Side-chain swaps in a minibinder against an Oenococcus oeni bacteriocin immunity protein

A mostly helical surface that mixes nonpolar side chains with charges of both signs poses a chemical problem: a binder has to exclude water from some groups without stranding others that need it. The target presenting this surface is a bacteriocin immunity protein from Oenococcus oeni, and the binder is a 91-residue minibinder that meets it mainly through β-strands. Each effect reflects a computed assessment of a predicted interface, so neither structures nor outcomes are measured.

Target sequence: MKSSDKKQNLQRKLESIRPNKAGEKQILNLAVSRLKKGARDQVVLKDLKQQLRKLALEKKLSKETLDLFTEMERPNFSKDLATSSTTWF

Starting binder: SEKEVTVRVENIKIDIIFDLEHKLALITIYVRNPKTGEVKVLVLLYAFEIRGGRVYFVKLLRESGSVEEKTIKLALKKAGEVIEKRYEAEQ

The predicted pose of the binder on its target:
Amino acid sequence: MKSSDKKQNLQRKLESIRPNKAGEKQILNLAVSRLKKGARDQVVLKDLKQQLRKLALEKKLSKETLDLFTEMERPNFSKDLATSSTTWF
Amino acid sequence: SEKEVTVRVENIKIDIIFDLEHKLALITIYVRNPKTGEVKVLVLLYAFEIRGGRVYFVKLLRESGSVEEKTIKLALKKAGEVIEKRYEAEQ
Repeated sequence: MKSSDKKQNLQRKLESIRPNKAGEKQILNLAVSRLKKGARDQVVLKDLKQQLRKLALEKKLSKETLDLFTEMERPNFSKDLATSSTTWF
Repeated sequence: SEKEVTVRVENIKIDIIFDLEHKLALITIYVRNPKTGEVKVLVLLYAFEIRGGRVYFVKLLRESGSVEEKTIKLALKKAGEVIEKRYEAEQ
């Protein structure tokens, strides 16, 4: 099993989020780009959460992106994504 | 700038991130079920006011997730205390 298949699970999840606001788009696009370049999921998630927190405190975070933030705060978020994608054939 | 404080009570973790200048708090509540290990998460973005050194949460701006109402009340009490303490220290 290739590790690239596991990384595509997080990448696909983030790509499925389609925020309307430019700031949210930029933050998500950066996270996806880092994943495509091989950055570790946990490093990308940590930085993404930090950027989303800043947007929330500036009243610039949409409901849809806050839902993503809440989902990412679950302790097994990355594992659950990998498990749900075991049908990669 | 924002401040971050974590409060832990039994199977409850409360992350309180707040900005005294803009009077906004991002409160993340984690509740772990001790029998199954399942964690429920609620995120609240609140506007607050400080009146006579006391913090009042006046408007819920955003909400995501769900936990029990009693846990929400506990979390807001703890968040208010945290913010009040920091406000007092900065006077």

Each variant is made from the incumbent, the best design so far, and compared with it. All swaps are in the binder.

1. The first variant has glutamine in place of Leu26, a strand 3 residue that rests against the target's Arg53, Ala56 and Phe69. It ranks far lower than the starting design. The model cannot place this binder with confidence, which suggests that a polar amide is a poor match for the nonpolar surface under leucine.

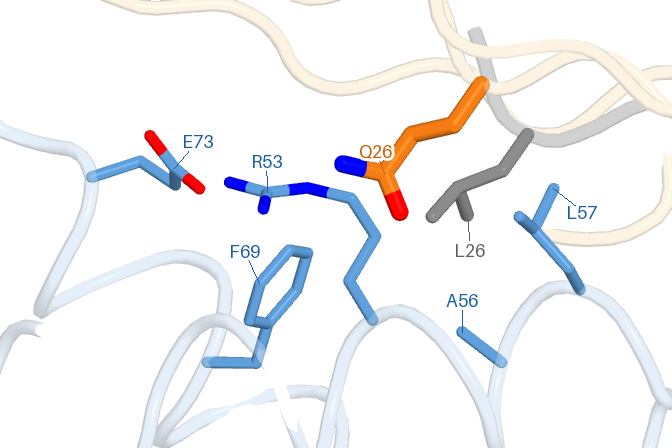
Glutamine (orange) in place of Leu26 (gray) is shown with target Arg53, Ala56, Leu57, Phe69 and Glu73 (blue). Only one of the repeated predictions is pictured each time, with dashes for its possible hydrogen bonds; the description keeps to bonds found in a majority of the models.

2. Asparagine in place of Leu26 comes with tyrosine in place of Glu63, whose backbone on strand 5 hydrogen-bonds to target Lys63. By the model, the pair is much less likely to bind. No reliable arrangement of the complex emerges. A polar residue at position 26 is a plausible cause, although the two swaps are not separated.

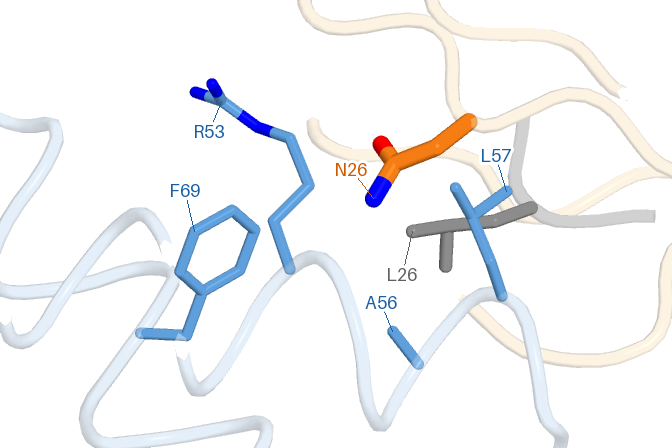
Asparagine in place of Leu26 is shown with target Arg53, Ala56, Leu57 and Phe69.

3. Strand 5 takes glutamine in place of Leu61, which touches target Lys59, and alanine in place of Ser64, which lies against target Leu66 and hydrogen-bonds to Asp67 and Thr70. The variant ranks lower. Gln61 has no lasting partner, Ala64 touches only Thr70, and the backbone bond to target Lys63 disappears. The lost hydrogen bonds may outweigh new contacts with target Trp88 and Phe89.

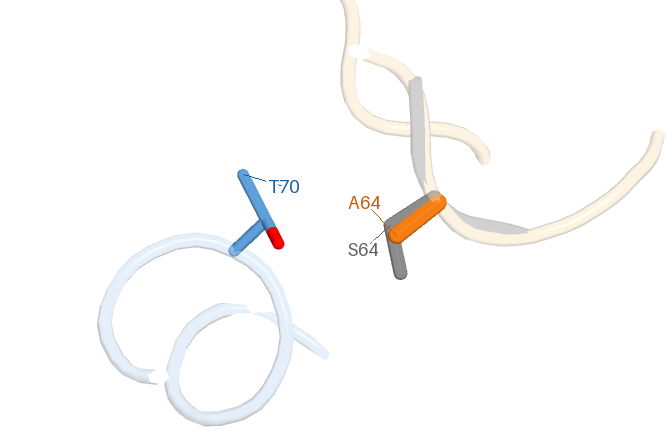
Alanine in place of Ser64 is shown beside target Thr70, with the old binder laid onto the new pose.

4. Methionine in place of Tyr30 on strand 3 is paired with phenylalanine in place of Leu45 on strand 4. The tyrosine hydrogen-bonds to target Glu73, and the leucine touches target Ala56. The ranking hardly moves. Met30 only grazes the target, while Phe45 spreads across target Ala56, Leu57 and Lys59, so gains and losses may cancel.

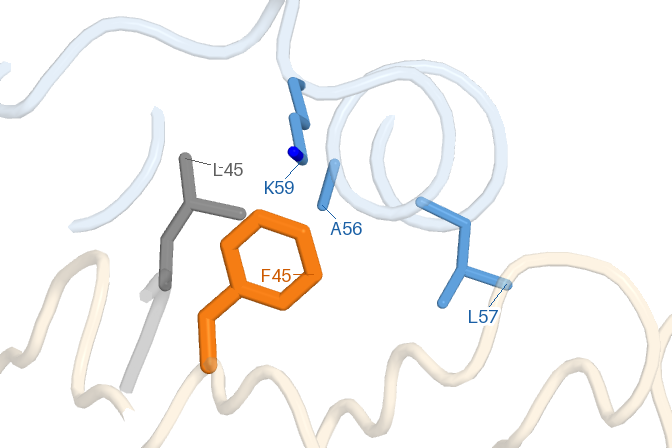
Phenylalanine in place of Leu45 is shown with target Ala56, Leu57 and Lys59.

5. This variant carries aspartate in place of Glu4, the strand 1 salt-bridge partner of target Arg53, and isoleucine in place of Glu63, which bonds to target Lys63. It ranks about level with the incumbent. The shorter Asp4 loses the salt bridge, which appears dispensable. Ile63 keeps the hydrogen bond, presumably because the backbone makes it.

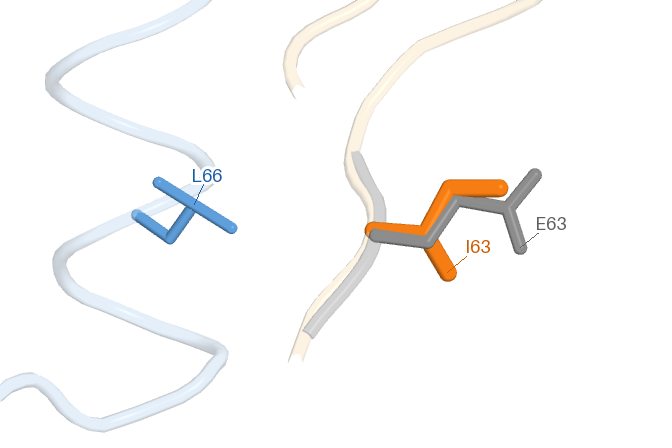
Isoleucine in place of Glu63 is shown with target Leu66.

6. Strand 5 receives leucine in place of Arg62, which touches target Leu66, hydrogen-bonds to the backbone of target Leu61 and sits near the like charge of target Lys21. The variant ranks far higher and becomes the incumbent. Leu62 settles against target Leu61, Lys63 and Leu66, and contacts with target Trp88 and Phe89 appear elsewhere. Relief of charge repulsion and better nonpolar packing probably more than repay the lost hydrogen bond.

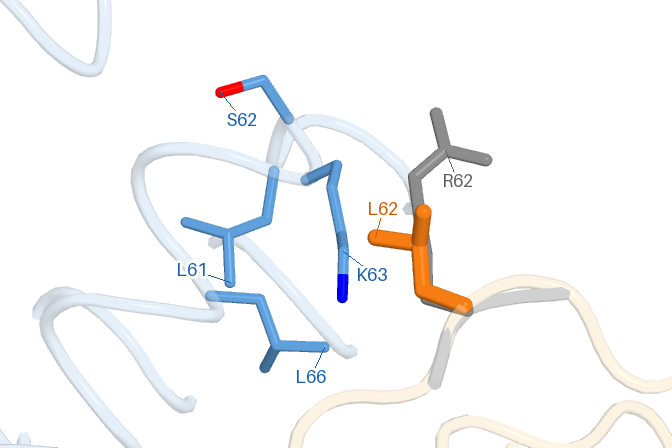
Leucine in place of Arg62 is shown with target Leu61, Ser62, Lys63 and Leu66.

7. Glutamine in place of Ile17 alters a strand 2 contact with target Arg53. Predicted binding is essentially unchanged. Gln17 still lies against Arg53, whose long, charge-tipped side chain seems to accept either kind of neighbour here.

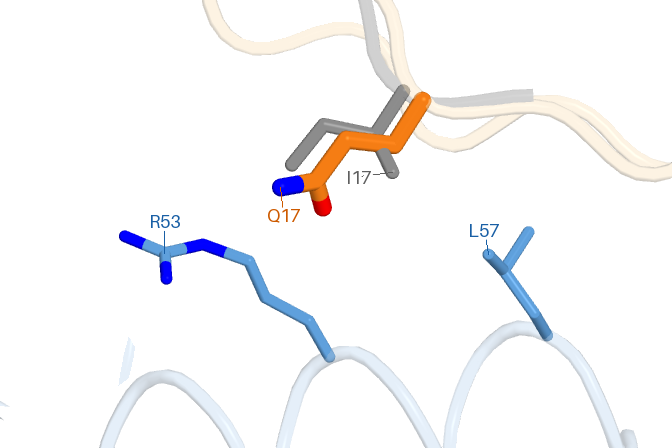
Glutamine in place of Ile17 is shown with target Arg53 and Leu57.

8. The next swap is glutamine in place of Val41, on strand 4 against target Thr70, Glu73 and Arg74. The model makes this variant far less likely to bind. Gln41 hydrogen-bonds to the backbone of Thr70 and Arg74 but no longer touches Glu73. Those bonds may not cover the cost of stripping water from a larger, polar side chain.

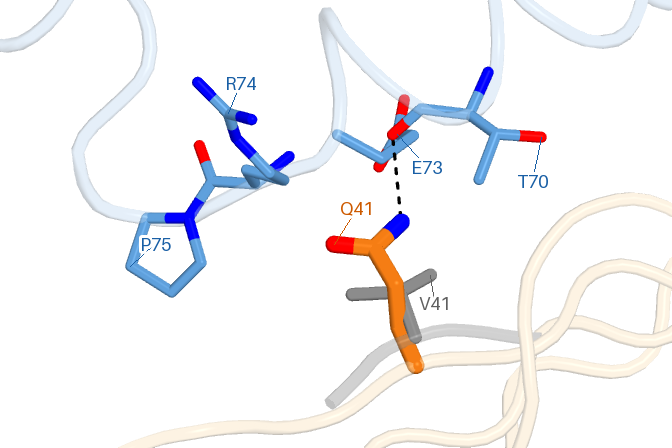
Glutamine in place of Val41 is shown with target Thr70, Glu73, Arg74 and Pro75.

9. Strand 3 takes valine in place of Leu26, over target Arg53, Ala56 and Phe69, and asparagine in place of Arg32, which touches target Phe89. Together they rank lower. Val26 meets only target Leu57, and Asn32 holds no consistent contact. Valine may be too short for leucine's patch, though lost packing on Phe89 could also contribute.

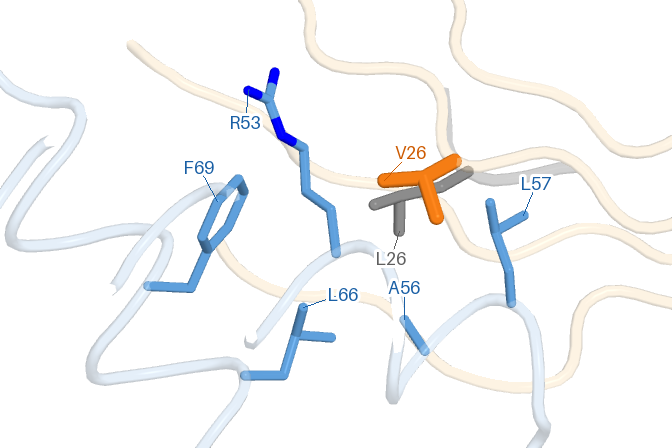
Valine in place of Leu26 is shown with target Arg53, Ala56, Leu57, Leu66 and Phe69.

10. Glutamate in place of Leu26, over the same patch, accompanies methionine in place of Val39, which touches target Pro75 and Trp88 from strand 4. The result ranks far lower, and its position on the target is too uncertain to assign contacts. Burying a carboxylate beside target Phe69 is a likely penalty, even with Arg53 nearby; the share due to Met39 is unknown.

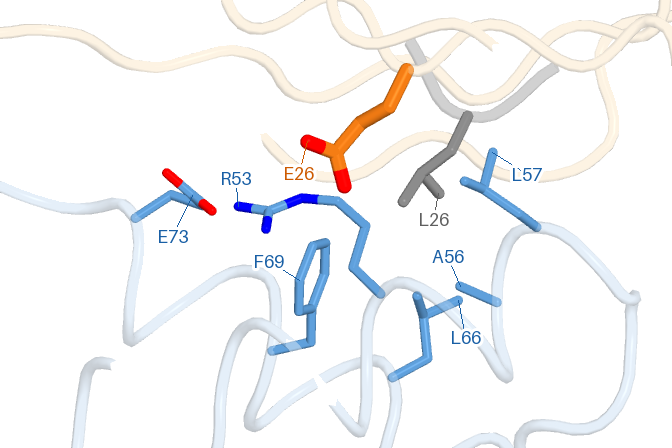
Glutamate in place of Leu26 is shown with target Arg53, Ala56, Leu57, Leu66, Phe69 and Glu73.

11. Tyrosine in place of Leu26 is combined with aspartate in place of Glu63, the backbone partner of target Lys63. Binding is predicted to be much less likely. Asp63 keeps that bond, and Tyr26 touches target Arg53 and Ala56, but neither it nor binder Val43 contacts Phe69. The hydroxyl-bearing ring may fit poorly and disturb neighbouring packing.

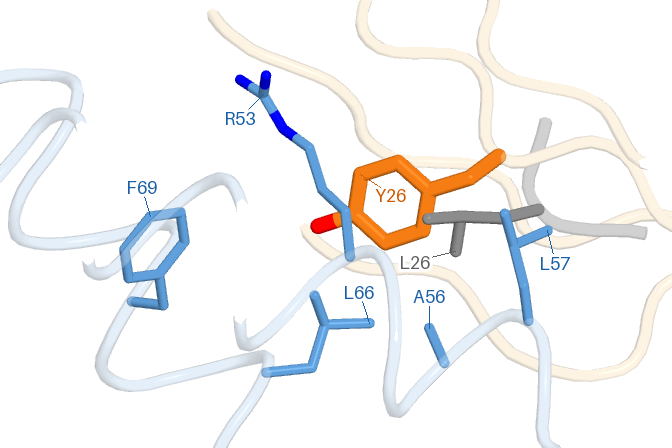
Tyrosine in place of Leu26 is shown with target Arg53, Ala56, Leu57, Leu66 and Phe69.

12. Aspartate in place of the binder's Leu61 changes a residue that leans on target Lys59. The variant ranks about the same. Asp61 only brushes that lysine, which now lies near the binder's own Lys59, so the leucine contact seems to contribute little.

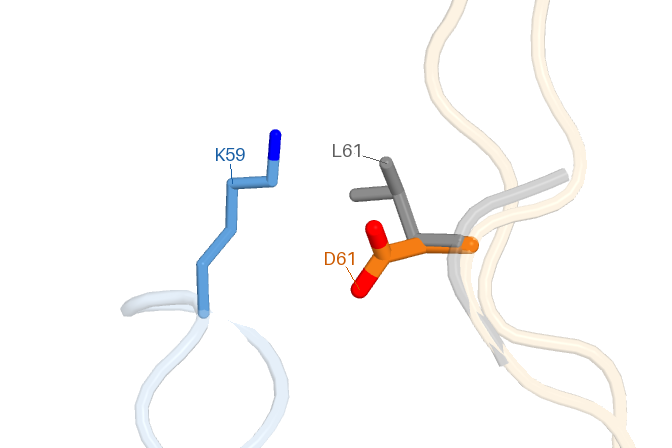
Aspartate in place of Leu61 is shown with target Lys59.

13. This variant has arginine in place of Tyr30, which contacts target Glu73 and Trp88, and lysine in place of Ser64, which hydrogen-bonds to target Asp67 and Thr70. It ranks far lower. Arg30 bonds to the Glu73 backbone, and Lys64 trades serine's hydrogen bonds for a salt bridge with Asp67. That trade may be unfavorable, as may the new proximity of binder Asp15 to Glu73, but neither swap is isolated.

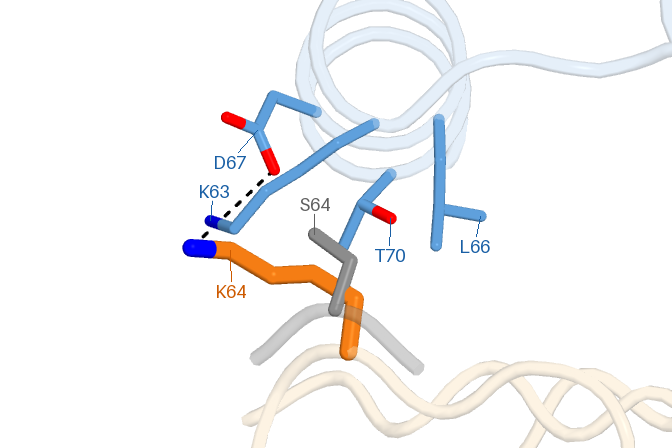
Lysine in place of Ser64 is shown with target Lys63, Leu66, Asp67 and Thr70.

14. Strand 3 receives alanine in place of Leu24, which touches target Leu57 and Lys59, and lysine in place of Tyr30, the hydrogen-bond partner of target Glu73. The variant ranks higher, and both swaps pass into the new incumbent. Ala24 keeps its neighbours, while Lys30 forms a salt bridge with Glu73 and bonds to its backbone. Binder Glu2 also pairs with target Arg53, and binder Asp19 reaches Leu57. Charge pairing and a closer fit around alanine may both help.

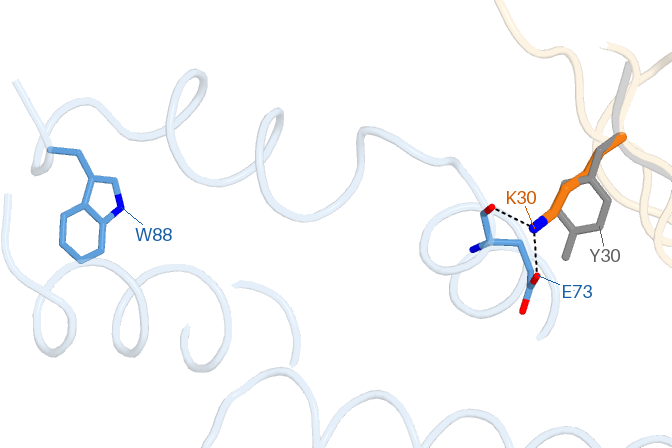
Lysine in place of Tyr30 is shown with target Glu73 and Trp88.

15. Proline in place of Ser64 alters the contact with target Leu66, Asp67 and Thr70. By the model, binding becomes far less likely. Pro64 makes no stable contact, and the adjacent backbone bond from Glu63 to target Lys63 is lost. Proline lacks both a hydroxyl and a backbone NH, and probably distorts the strand.

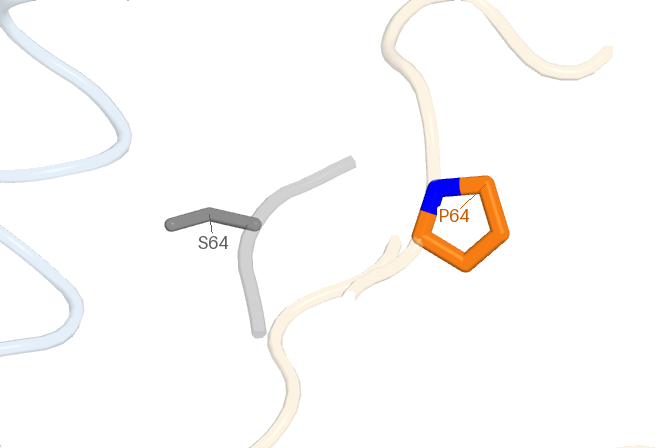
Proline in place of Ser64 is shown with the old binder laid onto the new pose and no target residue near enough to draw.

16. Phenylalanine in place of Leu26 changes the side chain over target Arg53, Ala56 and Phe69. The variant ranks about even with the incumbent, which is retained. Phe26 keeps these contacts and adds target Leu66, while binder Glu2 and Glu4 lose their salt bridges to Arg53. A ring appears tolerable, which suggests that tyrosine's difficulty is its hydroxyl, although the two variants differ elsewhere too.

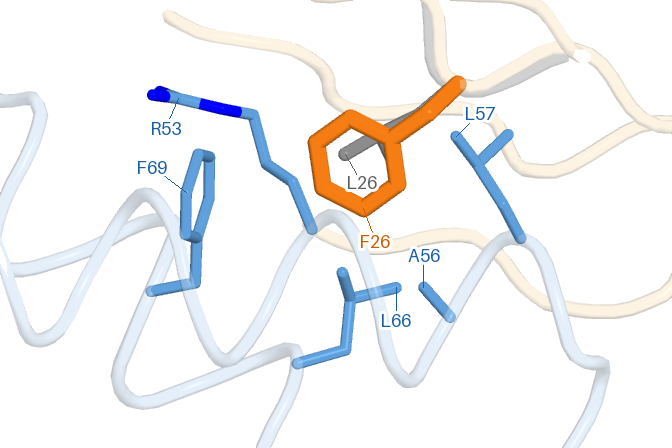
Phenylalanine in place of Leu26 is shown with target Arg53, Ala56, Leu57, Leu66 and Phe69.

The best design overall is variant 14, with alanine in place of Leu24, lysine in place of Tyr30 and leucine in place of Arg62. It ranks far higher than the start, and its interface is predicted with confidence.

Final binder: SEKEVTVRVENIKIDIIFDLEHKAALITIKVRNPKTGEVKVLVLLYAFEIRGGRVYFVKLLLESGSVEEKTIKLALKKAGEVIEKRYEAEQ

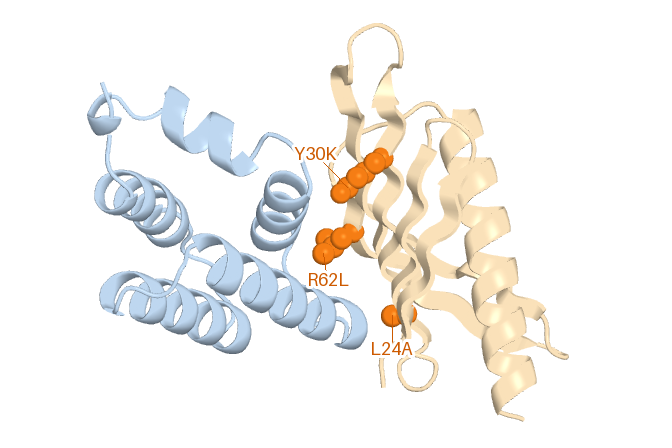
The final complex is shown with the target in pale blue, the binder in pale orange and side chains that differ from the start as orange spheres.

Against this target, the predictions favor a nonpolar centre with specific polar partners around it. Binder position 26 suits leucine or phenylalanine, large enough to reach target Phe69, and position 62 suits leucine, against target Leu66, far better than arginine. Valine is preferred to glutamine at 41, and serine at 64 supplies hydrogen bonds to target Asp67 and Thr70. Lysine at 30, facing target Glu73, is favored in combination with alanine at 24. Binder positions 4, 17, 61 and 63 appear more forgiving. The predictions argue against polar, charged or short side chains at 26, against proline or other losses of the hydroxyl at 64, and against assuming that an added hydrogen bond or salt bridge improves a design.